Side-chain edits in a minibinder designed against a bacterial DUF1851 domain-containing protein

The target, a DUF1851 domain-containing protein, has the sequence: MGITLQAFVDTFEPGLRLRRADPGKIAQYQPYLPDSLLELWRQHGFGVYGDGLIQIVDPDDYRDNLWDWLMRDEDMSRLPIAISAFGDIFYYRKLSDAGDEDVCYLDPHTSEGGVLVWSLTQFFNEWCCNQDVRSDFFRQAQFEKTVKGAGILHEGQMYFFVPALRLGGGLVTNIERGAAAPHLHFLLELTQQV

The starting design is a 92-residue minibinder: MSVYEKFSKKSSIVDQILYYFVFVVSKVKDKKEREKLIEMAEKISNEEDEIEGLEKLIKEAKEAIKEHPELRKILKAMIEFIEAQLEWLKEQ

This is the structural model for those sequences.
Amino acid sequence: MGITLQAFVDTFEPGLRLRRADPGKIAQYQPYLPDSLLELWRQHGFGVYGDGLIQIVDPDDYRDNLWDWLMRDEDMSRLPIAISAFGDIFYYRKLSDAGDEDVCYLDPHTSEGGVLVWSLTQFFNEWCCNQDVRSDFFRQAQFEKTVKGAGILHEGQMYFFVPALRLGGGLVTNIERGAAAPHLHFLLELTQQV
Amino acid sequence: MSVYEKFSKKSSIVDQILYYFVFVVSKVKDKKEREKLIEMAEKISNEEDEIEGLEKLIKEAKEAIKEHPELRKILKAMIEFIEAQLEWLKEQ
Repeated sequence: MGITLQAFVDTFEPGLRLRRADPGKIAQYQPYLPDSLLELWRQHGFGVYGDGLIQIVDPDDYRDNLWDWLMRDEDMSRLPIAISAFGDIFYYRKLSDAGDEDVCYLDPHTSEGGVLVWSLTQFFNEWCCNQDVRSDFFRQAQFEKTVKGAGILHEGQMYFFVPALRLGGGLVTNIERGAAAPHLHFLLELTQQV
Repeated sequence: MSVYEKFSKKSSIVDQILYYFVFVVSKVKDKKEREKLIEMAEKISNEEDEIEGLEKLIKEAKEAIKEHPELRKILKAMIEFIEAQLEWLKEQ
């Protein structure tokens, strides 16, 4: 018998070094996040999935980044749940006490964002698992090249562009890997200089 | 070759992070002070030891905050990023 998000786990193979959430972490986020995500945290945990194409994140590590990017103070109705290899932030929104919800993204390179799907289960089991989404949104071909050149991602890392895409980097391709949360904060401050 | 092109073509992580530093300090309005900061970045780019280069850059970024408080937020974010990168490099 699988977990609610089993299709995601079957498509994005769990890494060997995941960190399962302890009961304190579960209790901390239970009022704000769906039971299906908490089940994933208990059974598999935070870290690298799909060879690093996506990471399941502890919201404590990224929520300040998210709230700063959204120009908000603390807002537990908006919590980061995953990041892509290139630093897209995926976040969950609790829209009502009646169960209305969605999953959004924030692209740190363009400052674009928006609603992707209208449920957390749909995000992981359908949207992430869609082959066109993996090819285009997750940039799977570029990801595979980057693993060969810059190495594998460890938990908490992302690939970043030099120069940053916002400064005209891009198709040519000094891509490095490094600490995701500090780099995302730096990219935010960079948006305020251009 | 512009300063931006010089740093963008170098392969070391120090030189690539120095590209960001030069971009940030290019906003300094005083031409003489701006050129001083860019010359310091070029001196750091000659450092062969990546860890020592990044440590020097942290020091210079901290000094730049004192002289240019309008750059405090972005230079602090840069310092935090460099510090995280240093931690990773020292573990290798």

The site combines a target helix bearing P182, H183, H185, F186, E189, L190 and Q193 with strands bearing F160 to V162 and N174 to A179, and a loop bearing P163, A164 and L167. The binder meets it mainly through its helices 2 and 5. All structures and outcomes described here are computed from models of the interface, not measured. Each variant is compared with the working design, the best found up to that point.

The first variant, A77L in helix 5, is predicted to impair binding. The original alanine lies against the target's H185, F186 and E189, whereas the leucine version cannot be placed on the target reliably. The helices probably approach too closely here to admit a larger side chain.

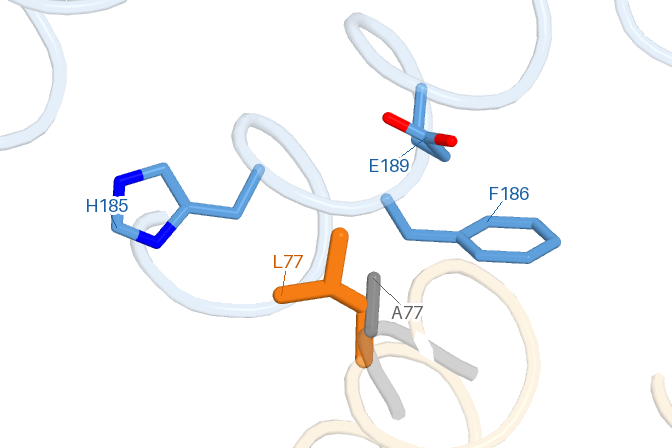
A77L beside the target's H185, F186 and E189, with the old side chain gray, the new one orange and target residues blue. Only one of the repeated predictions is pictured each time, with dashes for its possible hydrogen bonds; the text follows the consensus of the predictions, so the two can differ.

F81L, a turn further along, leaves predicted binding about the same. Leucine keeps the phenylalanine's contacts with the target's P182 and H183 but exchanges F160 for F186. The binder shifts, its W88 reaching the target's Q157 and its Y20 losing a hydrogen bond to the backbone of A164. These gains and losses may cancel.

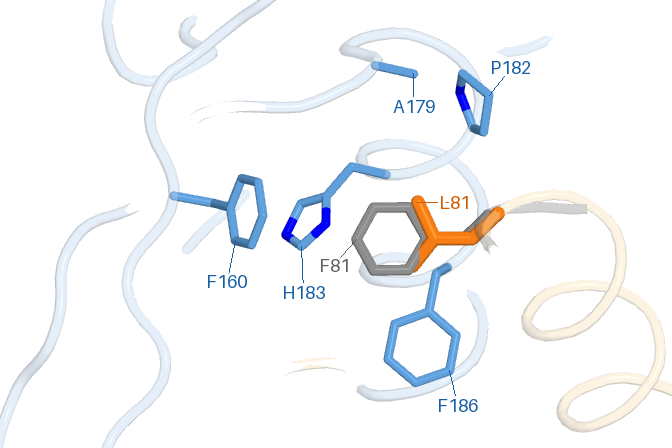
F81L among the target's F160, P182, H183 and F186.

Pairing I13V in helix 2 with A84R in helix 5 also makes little predicted difference. The shorter valine still touches the target's E176 but no longer F160, while arginine adds the target's A179 to the alanine's contact with P182. The separate effects of these edits are unknown.

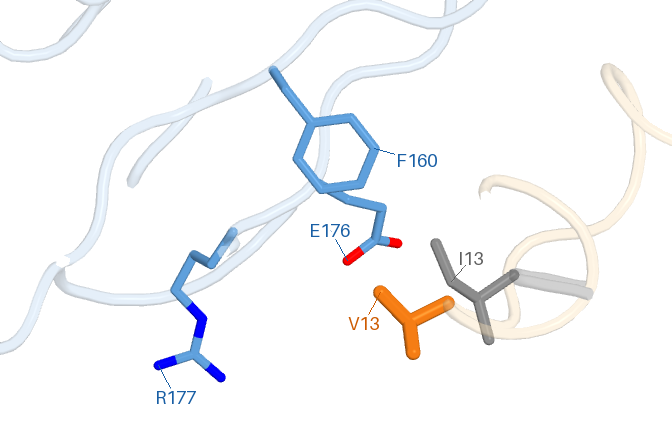
I13V near the target's F160, E176 and R177.

With Y20V in helix 2, the design is expected to bind about as well as before. Tyrosine hydrogen-bonds to the target backbone at F161 and A164 and rests against V162, A164, L167 and F186. Valine retains only F186, and the contacts do not explain why so much can be given up at no apparent cost.

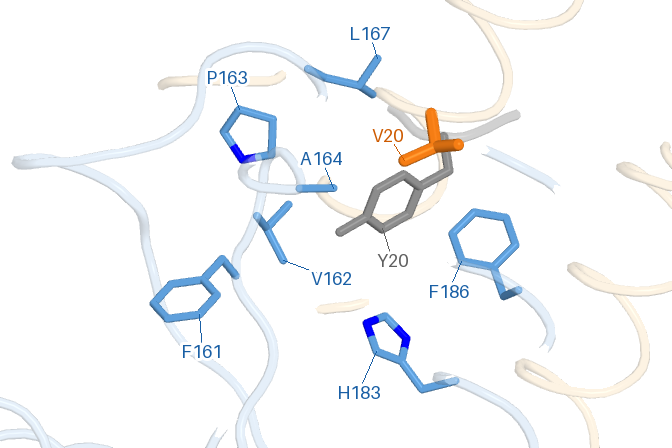
Y20V with the target's F161 to A164, L167 and F186.

E70K in helix 5 is predicted to improve binding and enters the working design. Neither side chain makes persistent contact with the target, and the only change noted elsewhere is that the binder's F23 leaves the target's V194. The charge reversal could act at longer range or within the binder, but no contact accounts for the gain.

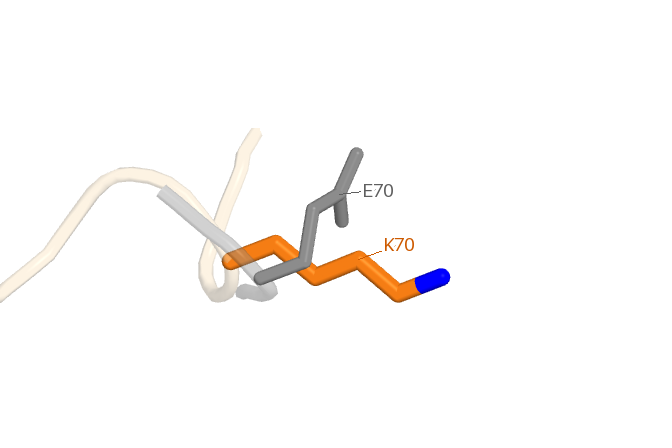
E70K, with no target residue near enough to be drawn.

The variant combining Q16W in helix 2 with M78V in helix 5 is expected to be a much weaker binder. Glutamine had fitted against the target's V162, N174 and E176, and methionine against F186, but the prediction now finds no dependable binding arrangement. Tryptophan may crowd the strands, or the short, branched valine may support the helix and its packing poorly. Neither edit can be singled out.

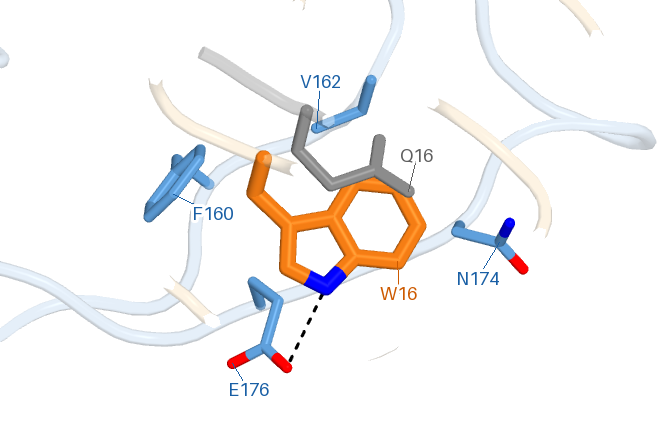
Q16W facing the target's F160, V162, N174 and E176.

Q16A is predicted to bind better, and the working design now carries it alongside E70K. Alanine gives up the glutamine's contacts with the target's polar N174 and E176, keeps V162 and gains F160. A small nonpolar side chain, which also favors helix formation, plausibly lets helix 2 settle against these hydrophobic strand residues.

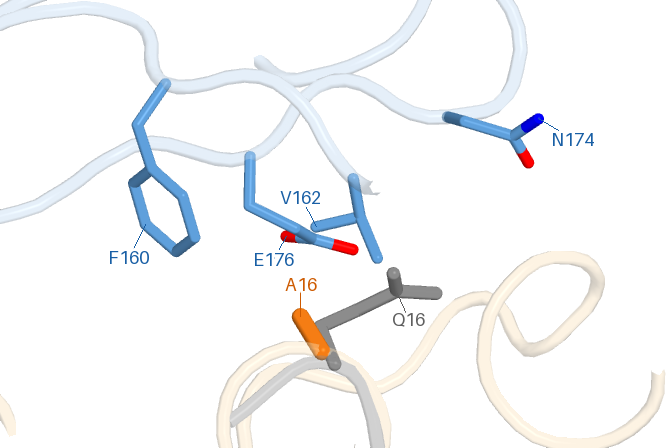
Q16A facing the target's F160, V162, N174 and E176.

K27E, further along helix 2, is predicted to bind worse. Both lysine and glutamate only graze the target's Q193. Elsewhere, the binder's F23 regains the target's V194, and its Q85 loses a hydrogen bond to the backbone of R177. The contacts offer no clear cause, though, as with E70K, the prediction prefers lysine to glutamate.

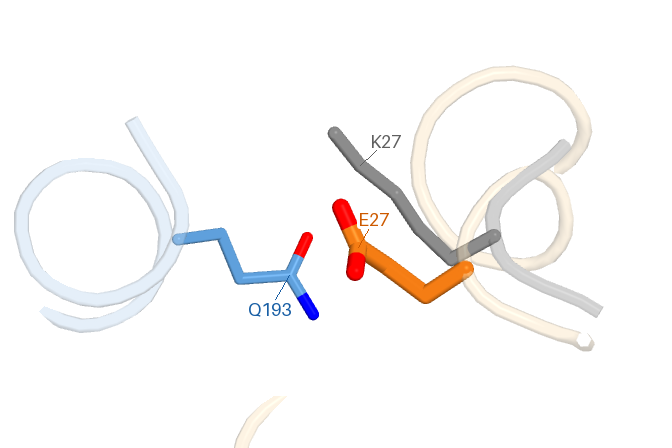
K27E near the target's Q193.

Predicted binding is essentially unchanged by E80A in helix 5. The glutamate's hydrogen bond to the target's H185 disappears, and alanine merely brushes P182, so that bond seems dispensable. The binder's Q85 again lets go of the target's R177, which makes this loss an unlikely sole explanation for the K27E result.

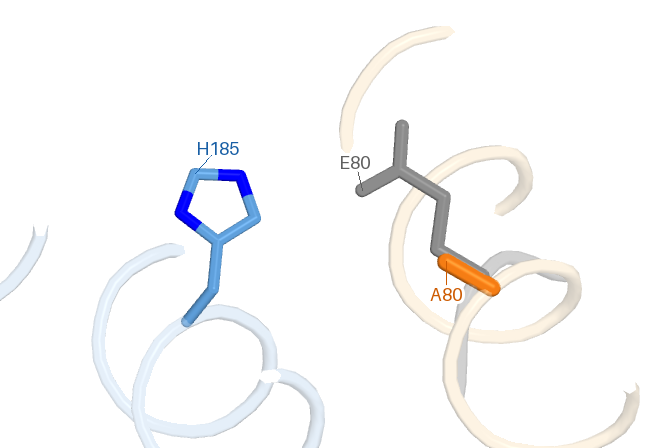
E80A beside the target's H185.

F23Y in helix 2 neither improves nor impairs predicted binding appreciably. Tyrosine preserves the phenylalanine's packing on the target's L167 and L190 and extends it to V194. The binder's Y20 gains L167, while its Q85 loses the bond to R177. This hydrophobic patch appears to accept either ring.

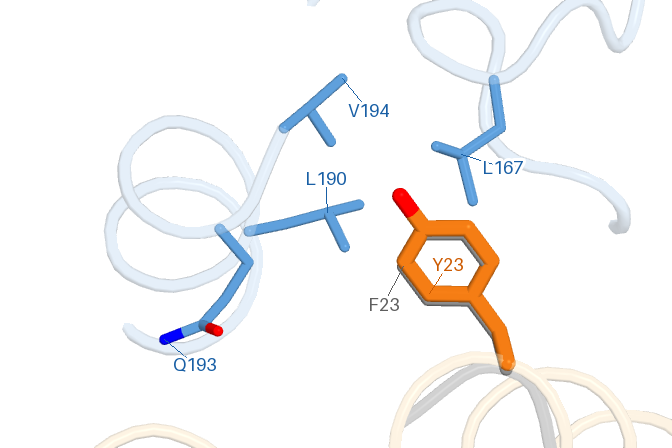
F23Y against the target's L167, L190, Q193 and V194.

S11F, in the loop before helix 2, is predicted to impair binding severely. Serine scarcely reaches the target's E176, whereas phenylalanine contacts V162, A164, T173 and N174 and hydrogen-bonds to N174 through its own backbone. The binder also shifts on the target, suggesting that the ring is accommodated at the expense of the wider fit. More contacts at one position need not make a better interface.

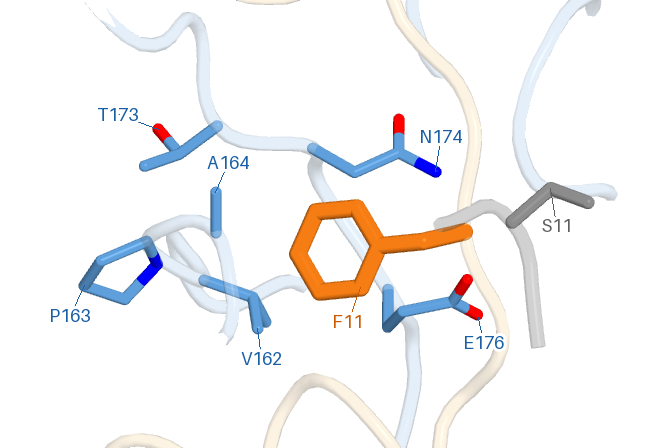
S11F among the target's V162 to A164, T173, N174 and E176.

Q85E in helix 5 has no clear effect on predicted binding. In the working design, glutamine hydrogen-bonds to the target backbone at R177 and A179. Glutamate keeps the A179 bond and lies against G178, while the binder's I13 and A16 lose the target's E176 and V162, respectively. A carboxylate can accept a hydrogen bond much as an amide does, which may be enough here.

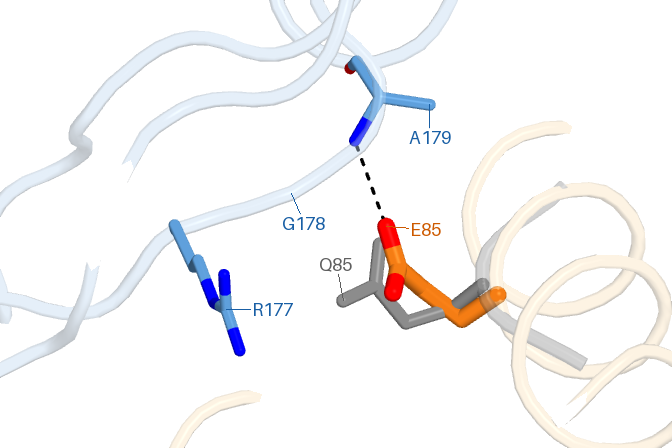
Q85E beside the target's R177, G178 and A179.

The K73R variant, also in helix 5, is expected to bind much like the working design. Lysine already lies against the target's E189, and arginine adds a salt bridge to it. Such pairs often gain little at a protein surface, where water competes for both charges.

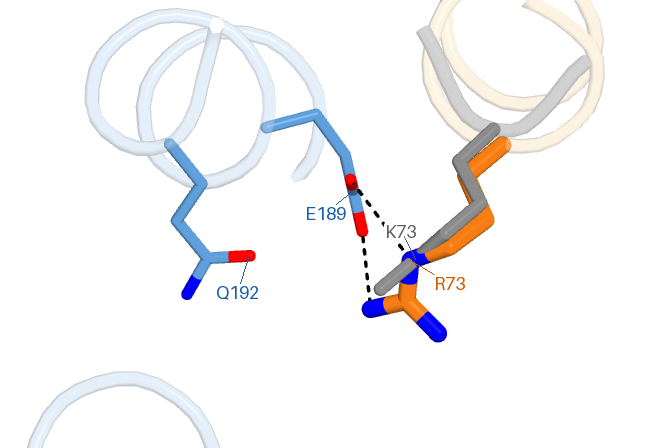
K73R near the target's E189 and Q192.

Q85V is predicted to bind far worse. Valine cannot form the glutamine's hydrogen bonds to the target backbone at R177 and A179, and it makes no lasting target contact. Since glutamate is tolerated, the position appears to need a polar side chain long enough to reach the strand.

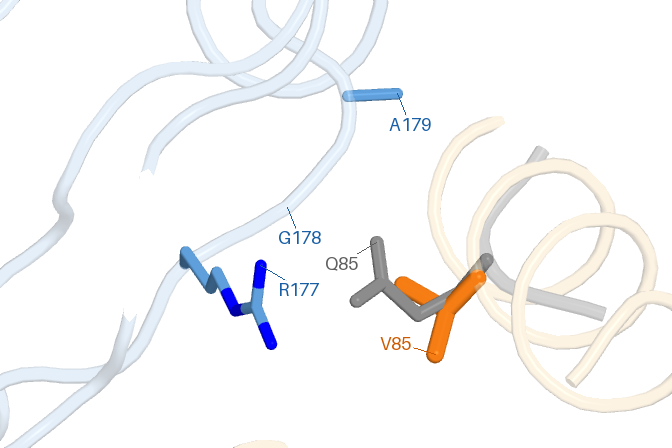
Q85V beside the target's R177, G178 and A179.

Together, F81W and Q85E yield a design expected to be a stronger binder, and both are retained. Tryptophan keeps the phenylalanine's contacts with the target's F160, P182 and H183, and trades G178 and A179 for F186. Glutamate behaves as it did alone, touching G178 and bonding to A179, with the same losses at the binder's I13 and A16. On helix 2, Y20, F23 and V24 gain the target's L190, V194 and F186, respectively. Because Q85E alone is neutral, the gain most likely comes from tryptophan, at least in the company of glutamate. Its broad ring can span F160 and F186, which neither phenylalanine nor leucine touches at once.

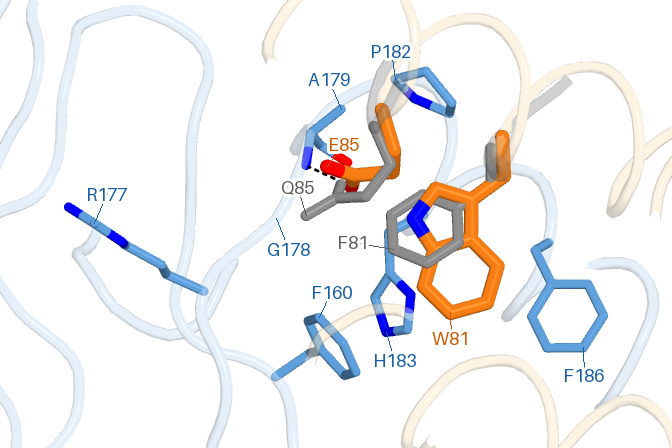
F81W and Q85E with the target's F160, R177 to A179, P182, H183 and F186.

The best design overall carries Q16A, E70K, F81W and Q85E, has a confidently modelled interface, and is predicted to bind far better than the starting design: MSVYEKFSKKSSIVDAILYYFVFVVSKVKDKKEREKLIEMAEKISNEEDEIEGLEKLIKEAKEAIKEHPKLRKILKAMIEWIEAELEWLKEQ

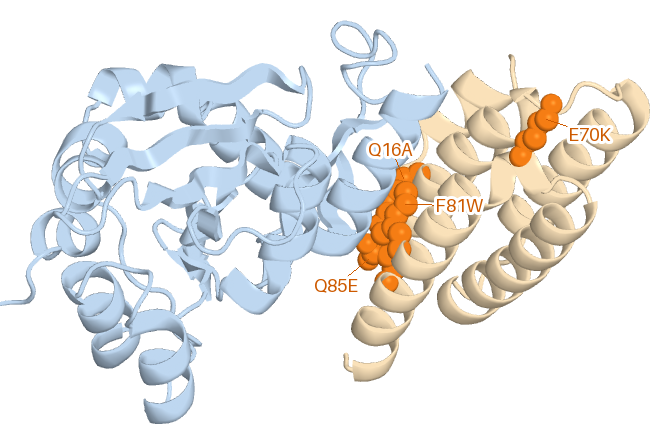
The final complex, with the target pale blue, the binder pale orange and side chains that differ from the start as orange spheres.

Against this target, the predictions favor a hydrophobic interface centered on its F160 and F186. Binder position 81 does best with tryptophan bridging the two, while Y20, V24, I74 and M78 also gather around F186, although position 20 tolerates valine. Either phenylalanine or tyrosine at 23 covers the target's L167 and L190. Alanine is preferred at 16, facing the strands, and at 77, facing the target helix. Position 85 calls for glutamine or glutamate to hydrogen-bond to the target backbone at A179, and lysine is favored over glutamate at 27 and 70, for reasons the contacts leave open. The hydrogen bond from position 80 and a salt bridge from 73 appear to add little. The predictions argue against bulk at 11 and 77, valine at 85, and tryptophan at 16 combined with valine at 78.